Scientist: The target is the small subunit of bacterial nitrite reductase [NAD(P)H]: MSQDWQALCLRRDLVAHSGVVAWLDGQQIALFYLPEDEAVYAVGNRDPRSGANVIGRGILGRMAGELVVASPLYKQHFRLRDGSCVEQPAEHLPAWPARLNGETVEVCFTA

The starting binder is a nanobody: QLQLQESGPGLVKPSETLSLTCTVSGGSVNSGDTLNGWIRQPPGKGLEWIGHIYDTGSTNYNPSLENRVTISVDTSKNQFSLKLSSVTAADTAVYYCARVEFISDGRSARRYRGQGTLVTVSS

Predicted complex (target, then binder):
């Protein structure tokens, strides 16, 4: 299988310190943008506990120095680096490598 | 339905310039928020992004190649092109032209890729 970077949306579509939702191949991807770090993070938008597509509306925070998003419904925290849940170690969001490449936002989608 | 087709020589001598053209059919080469570009896959290796050109004319190149790469658009022929100078055997690869059309209302994109063309750098 090959890895390649897929252009998802434009840099101007991002909202600083907040989530936006983009689509790739029928999946909803929550993108979180930290302009001070030139960093973008991509995780699944579906909350695994509720099944609702709400993660992109979650609030960013830090726990033990690690960047997390709080689910709007149940307040559980998912690490943006890998999608793991702080409170329930067996729960995960899918997470993809993401980057800014010129004016494009890209994710690495393993086939 | 929009399609991309690569064309150009399949054999290039070392130190010369690799030159490929991608013809866009079923749509305009520049339309709205788009980028057109090139990727390649050396034998037995993964895909490597070469660069792209936005509908605005701005270019963005892979830093490892940027001193050797030019990507341009010819709107009169509905084509975009790649020139890669000073090639070596390491530039042997299947080259694909690629295009992304961004859909502003939904933060989504349509993606197109040509069938690919093998370019061999050899004496």
């Amino acid at each position: 299988m090959s890895q390649d970077w897929q252009a998802l949306c434009l840099r101007r579509d991002l909202v600083a310190h907040s989530g936006v939702v983009a689509w790739l191949d029928g999946q909803q991807i929550a993108l979180f943008y930290l302009p001070e770090d030139e960093a973008v993070y991509a995780v699944g938008n579906r909350d695994p506990r509720s099944g609702a597509n709400v993660i992109g509306r979650g609030i960013l925070g830090r726990m033990a120095g690690e960047l997390v998003v709080a689910s709007p419904l149940y307040k559980q925290h998912f690490r943006l680096r890998d999608g793991s849940c702080v409170e329930q170690p067996a729960e995960h969001l899918p997470a993809w490598p993401a980057r800014l490449n010129g004016e494009t936002v890209e994710v690495c989608f393993t086939a | 339905q929009l399609q991309l087709q690569e064309s150009g020589p399949g054999l290039v001598k070392p130190s010369e310039t690799l030159s490929l053209t991608c013809t866009v059919s079923g749509g305009s080469v520049n339309s709205g928020d788009t980028l057109n570009g090139w990727i390649r896959q050396p034998p037995g290796k993964g895909l490597e992004w070469i660069g792209h050109i936005y509908d605005t004319g701005s270019t963005n190149y892979n830093p490892s190649l940027e001193n050797r790469v030019t990507i341009s658009v010819d709107t009169s022929k509905n084509q975009f092109s790649l020139k890669l100078s000073s090639v070596t055997a390491a530039d042997t690869a299947v080259y694909y032209c690629a295009r992304v059309e961004f859909i502003s209302d939904g933060r989504s994109a349509r993606r197109y890729r040509g069938q690919g063309t093998l370019v061999t750098v050899s004496s």

Numbering each chain sequentially, without an antibody scheme, where do they meet?

Colleague: Mainly along the target's strands, at Gln6 to Leu10, Val20 to Trp23, and Asn101 and Thr104 with the loop between them. Its helical Arg12 also takes part. All the structures and binding effects we discuss are computed, and none is measured.

Scientist: Call the best design so far the template. In CDR3, Phe102 rests against the target's Ala7, Leu8, Cys9, Leu10 and Thr104. What does Phe102 to Ile do?

Colleague: Predicted affinity is far lower, and the candidate has no reliable pose. A smaller, branched side chain probably cannot cover this largely nonpolar patch as the ring does.

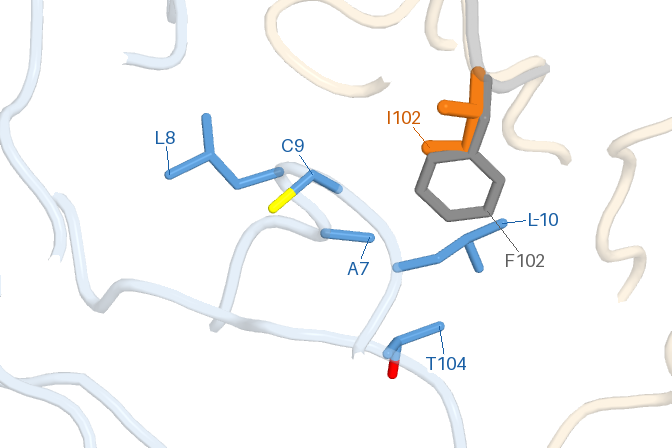
Phe102 to Ile is overlaid on the template's pose, with the old side chain gray, the new orange, and target Ala7 to Leu10 and Thr104 blue. Only one of the repeated predictions is pictured each time, with dashes for its possible hydrogen bonds; the description keeps to bonds found in a majority of the models.

Scientist: How about Tyr54 to Trp with Ser108 to Leu? Tyr54 in CDR2 lies against target Glu103 and hydrogen-bonds to its backbone, while Ser108 in CDR3 grazes target Leu8 and Trp23.

Colleague: That candidate is expected to be a much weaker binder. Its placement is uncertain. Losing the tyrosine hydroxyl may matter, but either replacement could be responsible.

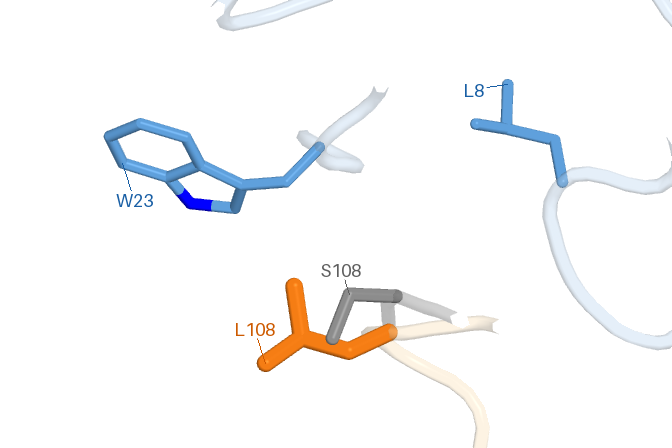
Ser108 to Leu is overlaid on the template's pose beside target Leu8 and Trp23.

Scientist: Asp33 in CDR1 touches target Leu10 and forms a salt bridge with target Arg12. Suppose Asp33 to Trp accompanies Phe102 to Ile?

Colleague: Predicted affinity is much lower, with no dependable pose. Ile102 is very costly alone, so this says little about Trp33.

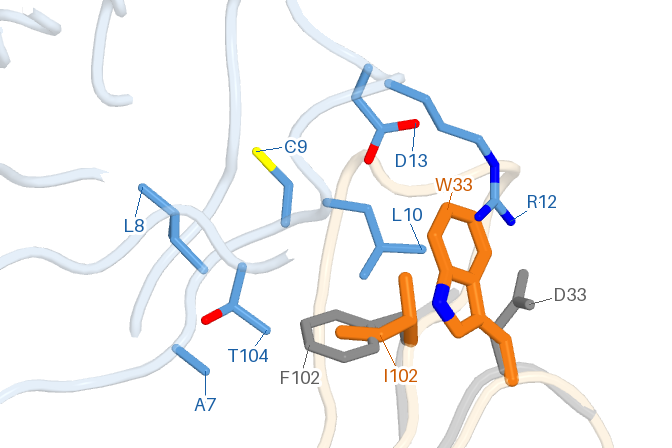
Phe102 to Ile and Asp33 to Trp are overlaid near target Ala7 to Leu10, Arg12 and Asp13.

Scientist: Arg111 in CDR3 hydrogen-bonds to target Gln6 and the backbone of target Ala7. What about Arg111 to Lys, plus Tyr54 to Leu beside target Glu103?

Colleague: A far weaker binder is expected, and its contacts are unclear. Leucine lacks the hydroxyl, and lysine keeps the charge without arginine's spread of hydrogen-bond donors. Either loss might explain it.

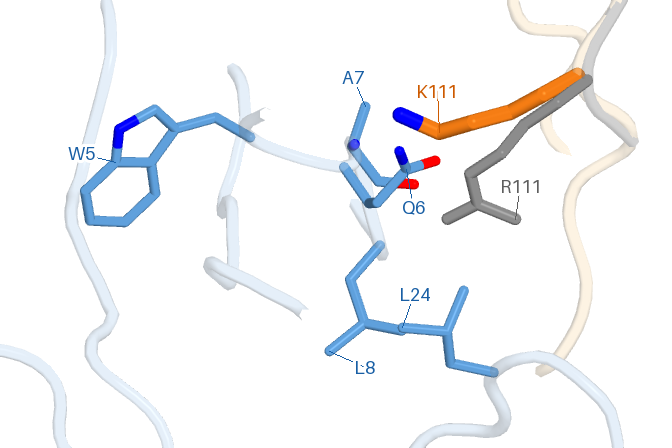
Arg111 to Lys is overlaid near target Trp5 to Leu8 and Leu24.

Scientist: And Ser108 to Glu with Arg111 to Tyr, changing both the light contact with target Trp23 and those hydrogen bonds?

Colleague: Predicted affinity is far lower, without a trustworthy pose. The pair makes CDR3 more negative, which may suit this acidic target poorly, though their effects cannot be separated.

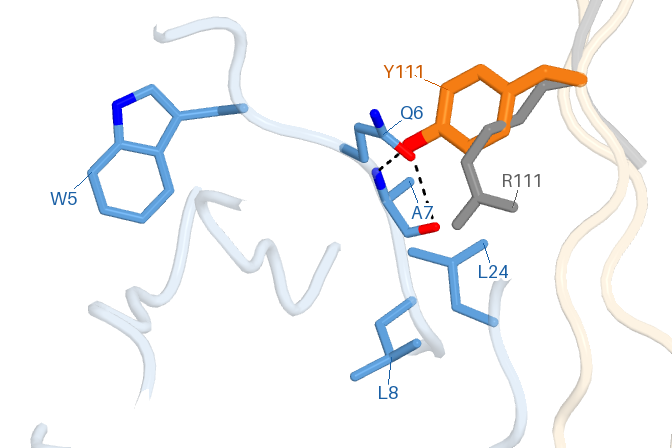
Arg111 to Tyr appears with target Trp5 to Leu8 and Leu24.

Scientist: His52 in CDR2 only brushes target Asn101 and Thr104. What follows from His52 to Arg?

Colleague: The candidate is expected to be a much weaker binder. No clear pose emerges. Perhaps a long, charged side chain has no room here, despite how little the histidine touches.

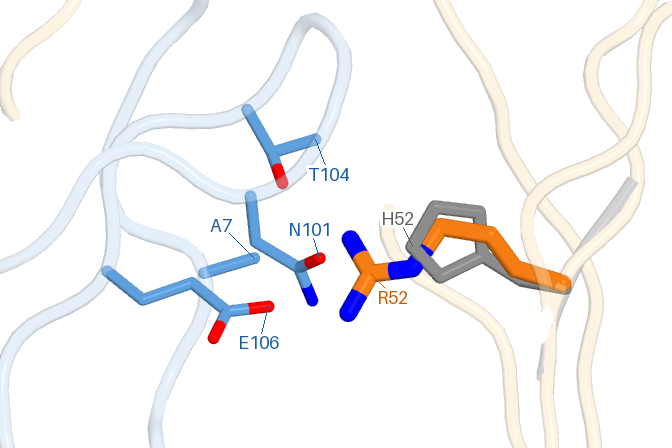
His52 to Arg is overlaid near target Ala7, Asn101, Thr104 and Glu106.

Scientist: Neither Gly32 in CDR1 nor Ser104 in CDR3 has a consistent target contact. What about Gly32 to Glu with Ser104 to Arg?

Colleague: Predicted affinity is higher, and both enter the template. Arg104 lies against target Arg12 and Asp13, forming a salt bridge with the aspartate, while Glu32 finds no lasting partner. Binder Asp33 loses its contact with target Leu10, and framework Arg113 its salt bridge with target Asp4. The new bridge plausibly outweighs these losses and the like charge of Arg12, but a contribution from Glu32 remains possible.

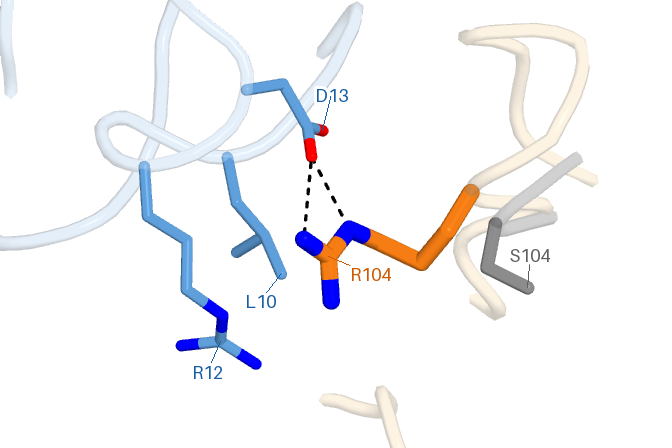
Ser104 to Arg is shown with target Leu10, Arg12 and Asp13.

Scientist: On that template, what does Arg111 to Glu do, at the position bonded to target Gln6 and Ala7?

Colleague: It leaves predicted affinity far lower and the pose unresolved. Glutamate reverses the charge and cannot donate those hydrogen bonds. Since this replacement comes alone, it suggests the arginine itself matters.

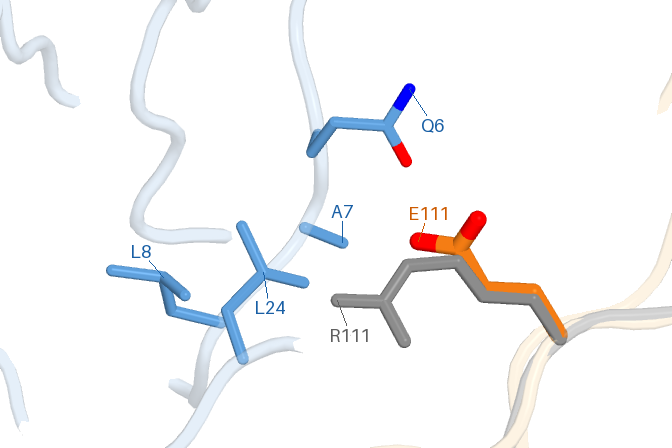
Arg111 to Glu is overlaid near target Gln6, Ala7, Leu8 and Leu24.

Scientist: Take Phe102 to Asn with Arg104 to Gly. The old residues cover the target's Ala7 to Leu10 stretch and pair with its Asp13, respectively.

Colleague: This is expected to be a far weaker binder. It cannot be placed reliably. Removing both a nonpolar ring and a salt bridge probably undermines CDR3, in unknown proportions.

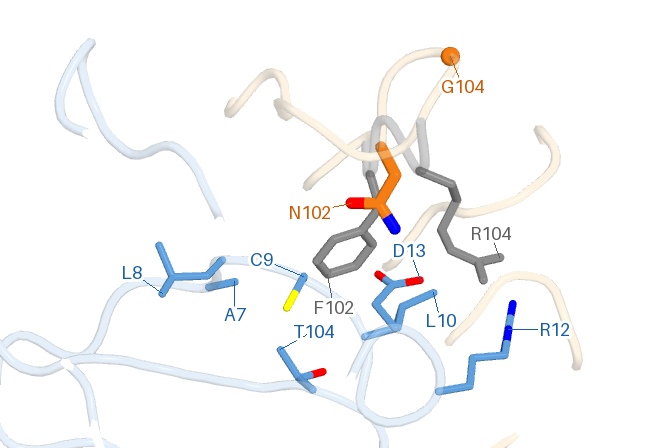
Phe102 to Asn and Arg104 to Gly are overlaid near target Ala7 to Leu10, Arg12 and Asp13.

Scientist: What of Tyr54 to His with Arg107 to Met? Tyr54 now hydrogen-bonds to target Asn101, Glu103 and Thr104. Arg107 in CDR3 lies across target Cys9, Asp13 and Val20 to Ala22, bonding to the target backbone at Val21 and Trp23.

Colleague: Predicted affinity is much lower, and no pose is convincing. Histidine has less reach than tyrosine, and methionine's side chain donates no hydrogen bonds, so either site could suffer.

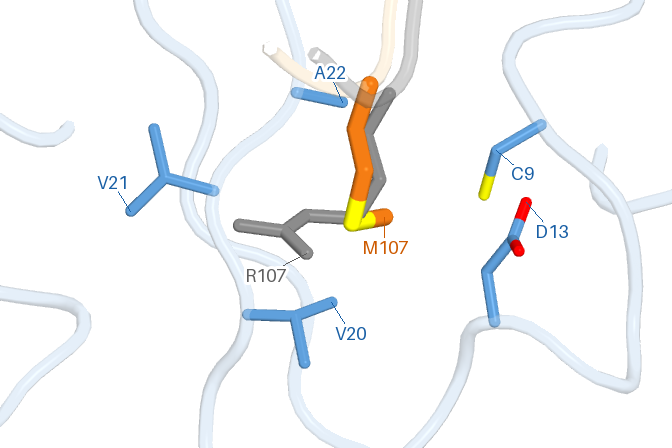
Arg107 to Met appears with target Cys9, Asp13 and Val20 to Ala22.

Scientist: Asp33 still pairs with target Arg12. How does Asp33 to Lys fare?

Colleague: A weaker binder is expected. Lys33 touches target Leu10 and forms a salt bridge with target Asp13, while binder Arg104 loses its own, suggesting competition for that carboxylate. Framework Trp49 also loses contact with target Asn101, and binder Phe102 with target Thr104.

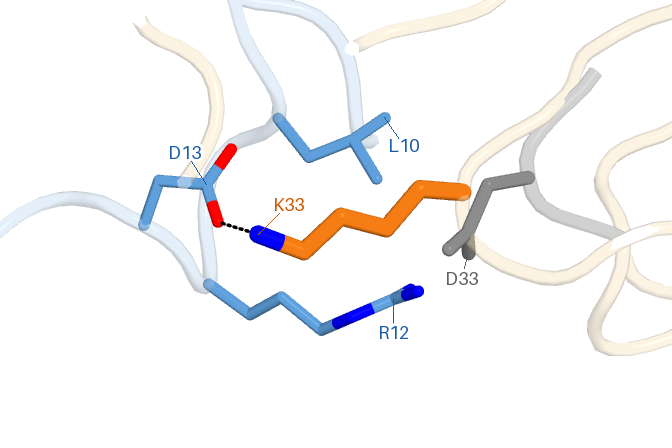
Asp33 to Lys is shown beside target Leu10, Arg12 and Asp13.

Scientist: Asn60 in CDR2 hydrogen-bonds to the side chain and backbone of target Asn101. What happens with Asn60 to Leu?

Colleague: Predicted affinity is far lower, with no settled pose. Leucine is similar in size but nonpolar, so the amide's hydrogen bonds are probably what counts.

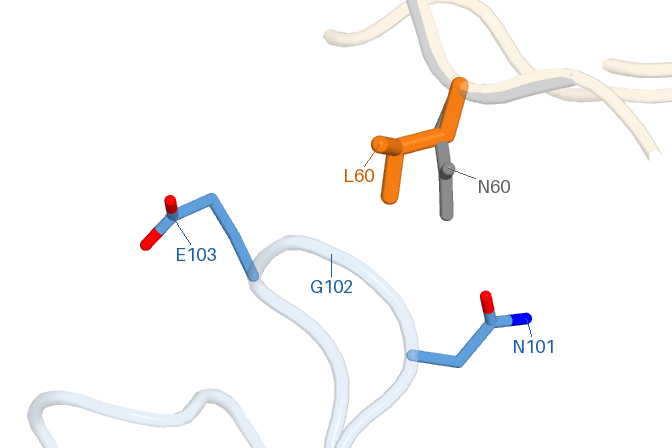
Asn60 to Leu is overlaid beside target Asn101, Gly102 and Glu103.

Scientist: Leu35 in CDR1 just reaches target Thr104. And Leu35 to Tyr?

Colleague: That candidate is expected to be a stronger binder and becomes the template. Tyr35 only skims target Ala7 and Thr104, and binder Arg111 loses its hydrogen bond to the Ala7 backbone. The contacts don't explain the gain.

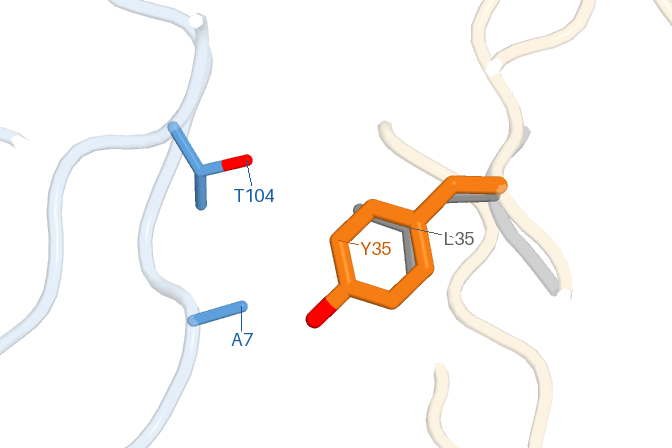
Leu35 to Tyr appears with target Ala7 and Thr104.

Scientist: Gly106 in CDR3 lightly touches target Val21, Ala22 and Trp23. What does Gly106 to Ile give?

Colleague: Higher predicted affinity, so Ile106 joins the template. Its contacts remain just as light and offer no explanation. A branched residue might restrict the loop's flexibility, but that is conjecture.

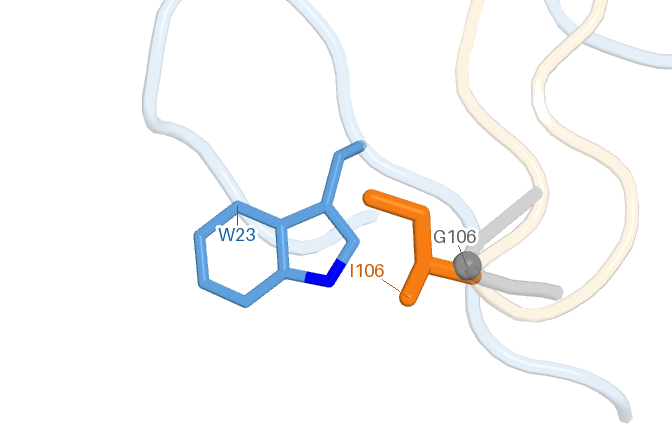
Gly106 to Ile is shown beside target Trp23.

Scientist: What about Asp33 to Trp alone, replacing the salt-bridge partner of target Arg12?

Colleague: Predicted affinity is much lower. Trp33 lies against target Leu10, Arg12 and Asp13, binder Tyr54 gains contacts, and binder Asp55 pairs with Arg12. However, the binder's Val100, Phe102 and Arg104 lose their packing against target Ala7, Thr104 and Leu10, respectively. The bulky ring may unseat CDR3, costing more than it adds.

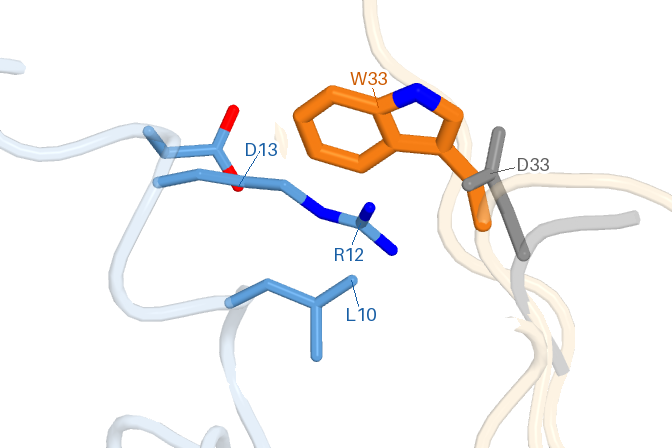
Asp33 to Trp appears with target Leu10, Arg12 and Asp13.

Scientist: Phe102 still spans target Ala7 to Leu10 and Thr104. How does Phe102 to Leu compare?

Colleague: It is expected to be a far weaker binder, and it lacks a reliable pose. Taken with isoleucine, this suggests that hydrophobicity is insufficient without the ring's size and flat shape.

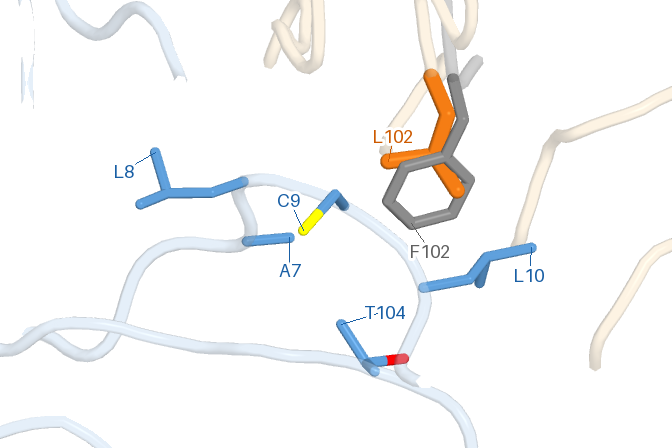
Phe102 to Leu is shown with target Ala7 to Leu10 and Thr104.

Scientist: Consider Asp33 to Leu with Ile106 to Val, altering the bridge to target Arg12 and the light contact with target Val21 to Trp23.

Colleague: Predicted affinity is lower. Leu33 merely grazes target Leu10 and Arg12, Val106 keeps the same faint contacts, and binder Arg104 no longer packs against target Asp13. The missing Asp33 bridge is a plausible cause, though neither replacement is isolated.

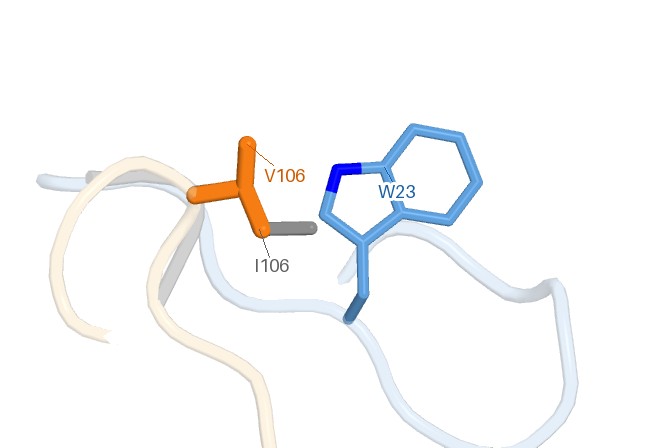
Ile106 to Val appears beside target Trp23.

Scientist: His52 now brushes only target Thr104. What about His52 to Tyr?

Colleague: A weaker binder is expected. Tyr52 makes marginal contact with target Asn101 and Glu106, which explains little. As with arginine, a larger side chain may fit poorly.

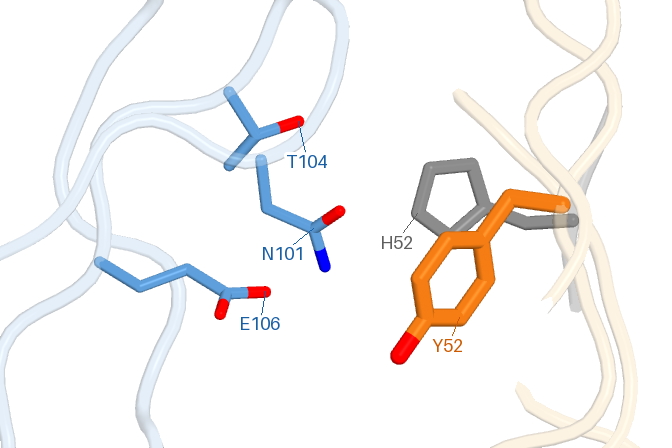
His52 to Tyr is shown with target Asn101, Thr104 and Glu106.

Scientist: And Arg107 to Phe? The arginine still covers target Cys9, Asp13 and Val20 to Ala22, with hydrogen bonds to the Val21 and Trp23 backbone.

Colleague: Here predicted affinity is lower. Phe107 retains most of the packing and the backbone-to-backbone bond with target Trp23, but loses the Cys9 contact and the Val21 hydrogen bond. The ring seems to do only part of arginine's job.

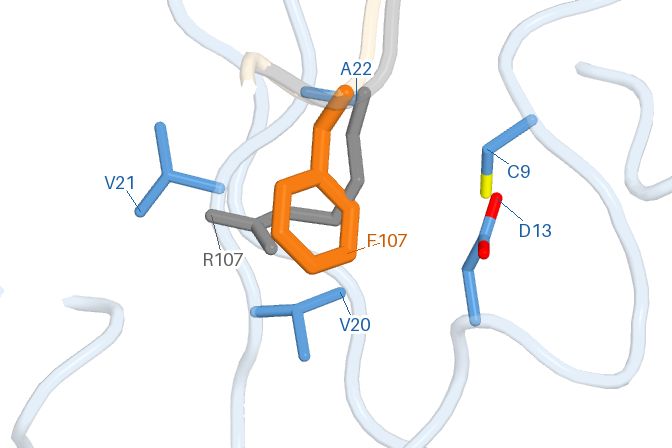
Arg107 to Phe appears with target Cys9, Asp13 and Val20 to Ala22.

Scientist: Which candidate ranks highest overall?

Colleague: The template carrying Gly32 to Glu, Leu35 to Tyr, Ser104 to Arg and Gly106 to Ile. It is expected to be a far stronger binder than the start, and its interface is modelled with confidence: QLQLQESGPGLVKPSETLSLTCTVSGGSVNSEDTYNGWIRQPPGKGLEWIGHIYDTGSTNYNPSLENRVTISVDTSKNQFSLKLSSVTAADTAVYYCARVEFIRDIRSARRYRGQGTLVTVSS

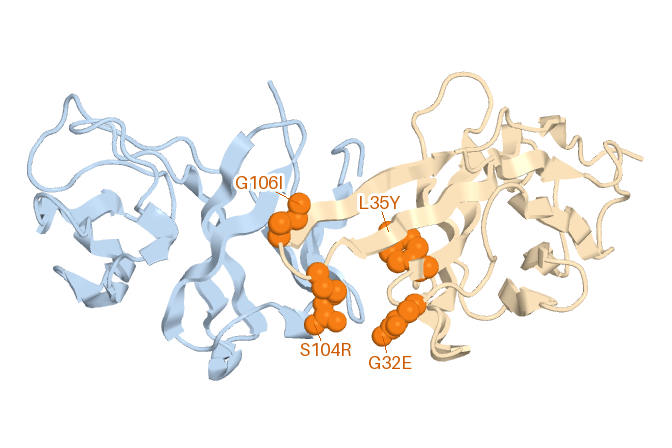
The whole complex shows the target in pale blue and the binder in pale orange, with side chains that differ from the start as orange spheres.

Scientist: So what does this target want from a binder?

Colleague: In CDR3, the predictions favor aromatic Phe102 across the target's Ala7 to Leu10 strand, with Val100 alongside, and Arg107 for packing plus hydrogen bonding at target Val21. In CDR2 they favor polar partners, Tyr54 for target Glu103 and Thr104 and Asn60 for target Asn101, which framework Trp49 also touches.

They favor matched charges too: binder Asp33 with target Arg12, binder Arg104 with target Asp13, and binder Arg111, which in this design pairs with target Asp25. Tyr35 and Ile106 are preferred at the margins, for unclear reasons. On the binder, the predictions argue against aliphatic residues at 102, a nonpolar residue at 60, an acid at 111, larger side chains at 52, and bulk or positive charge at 33.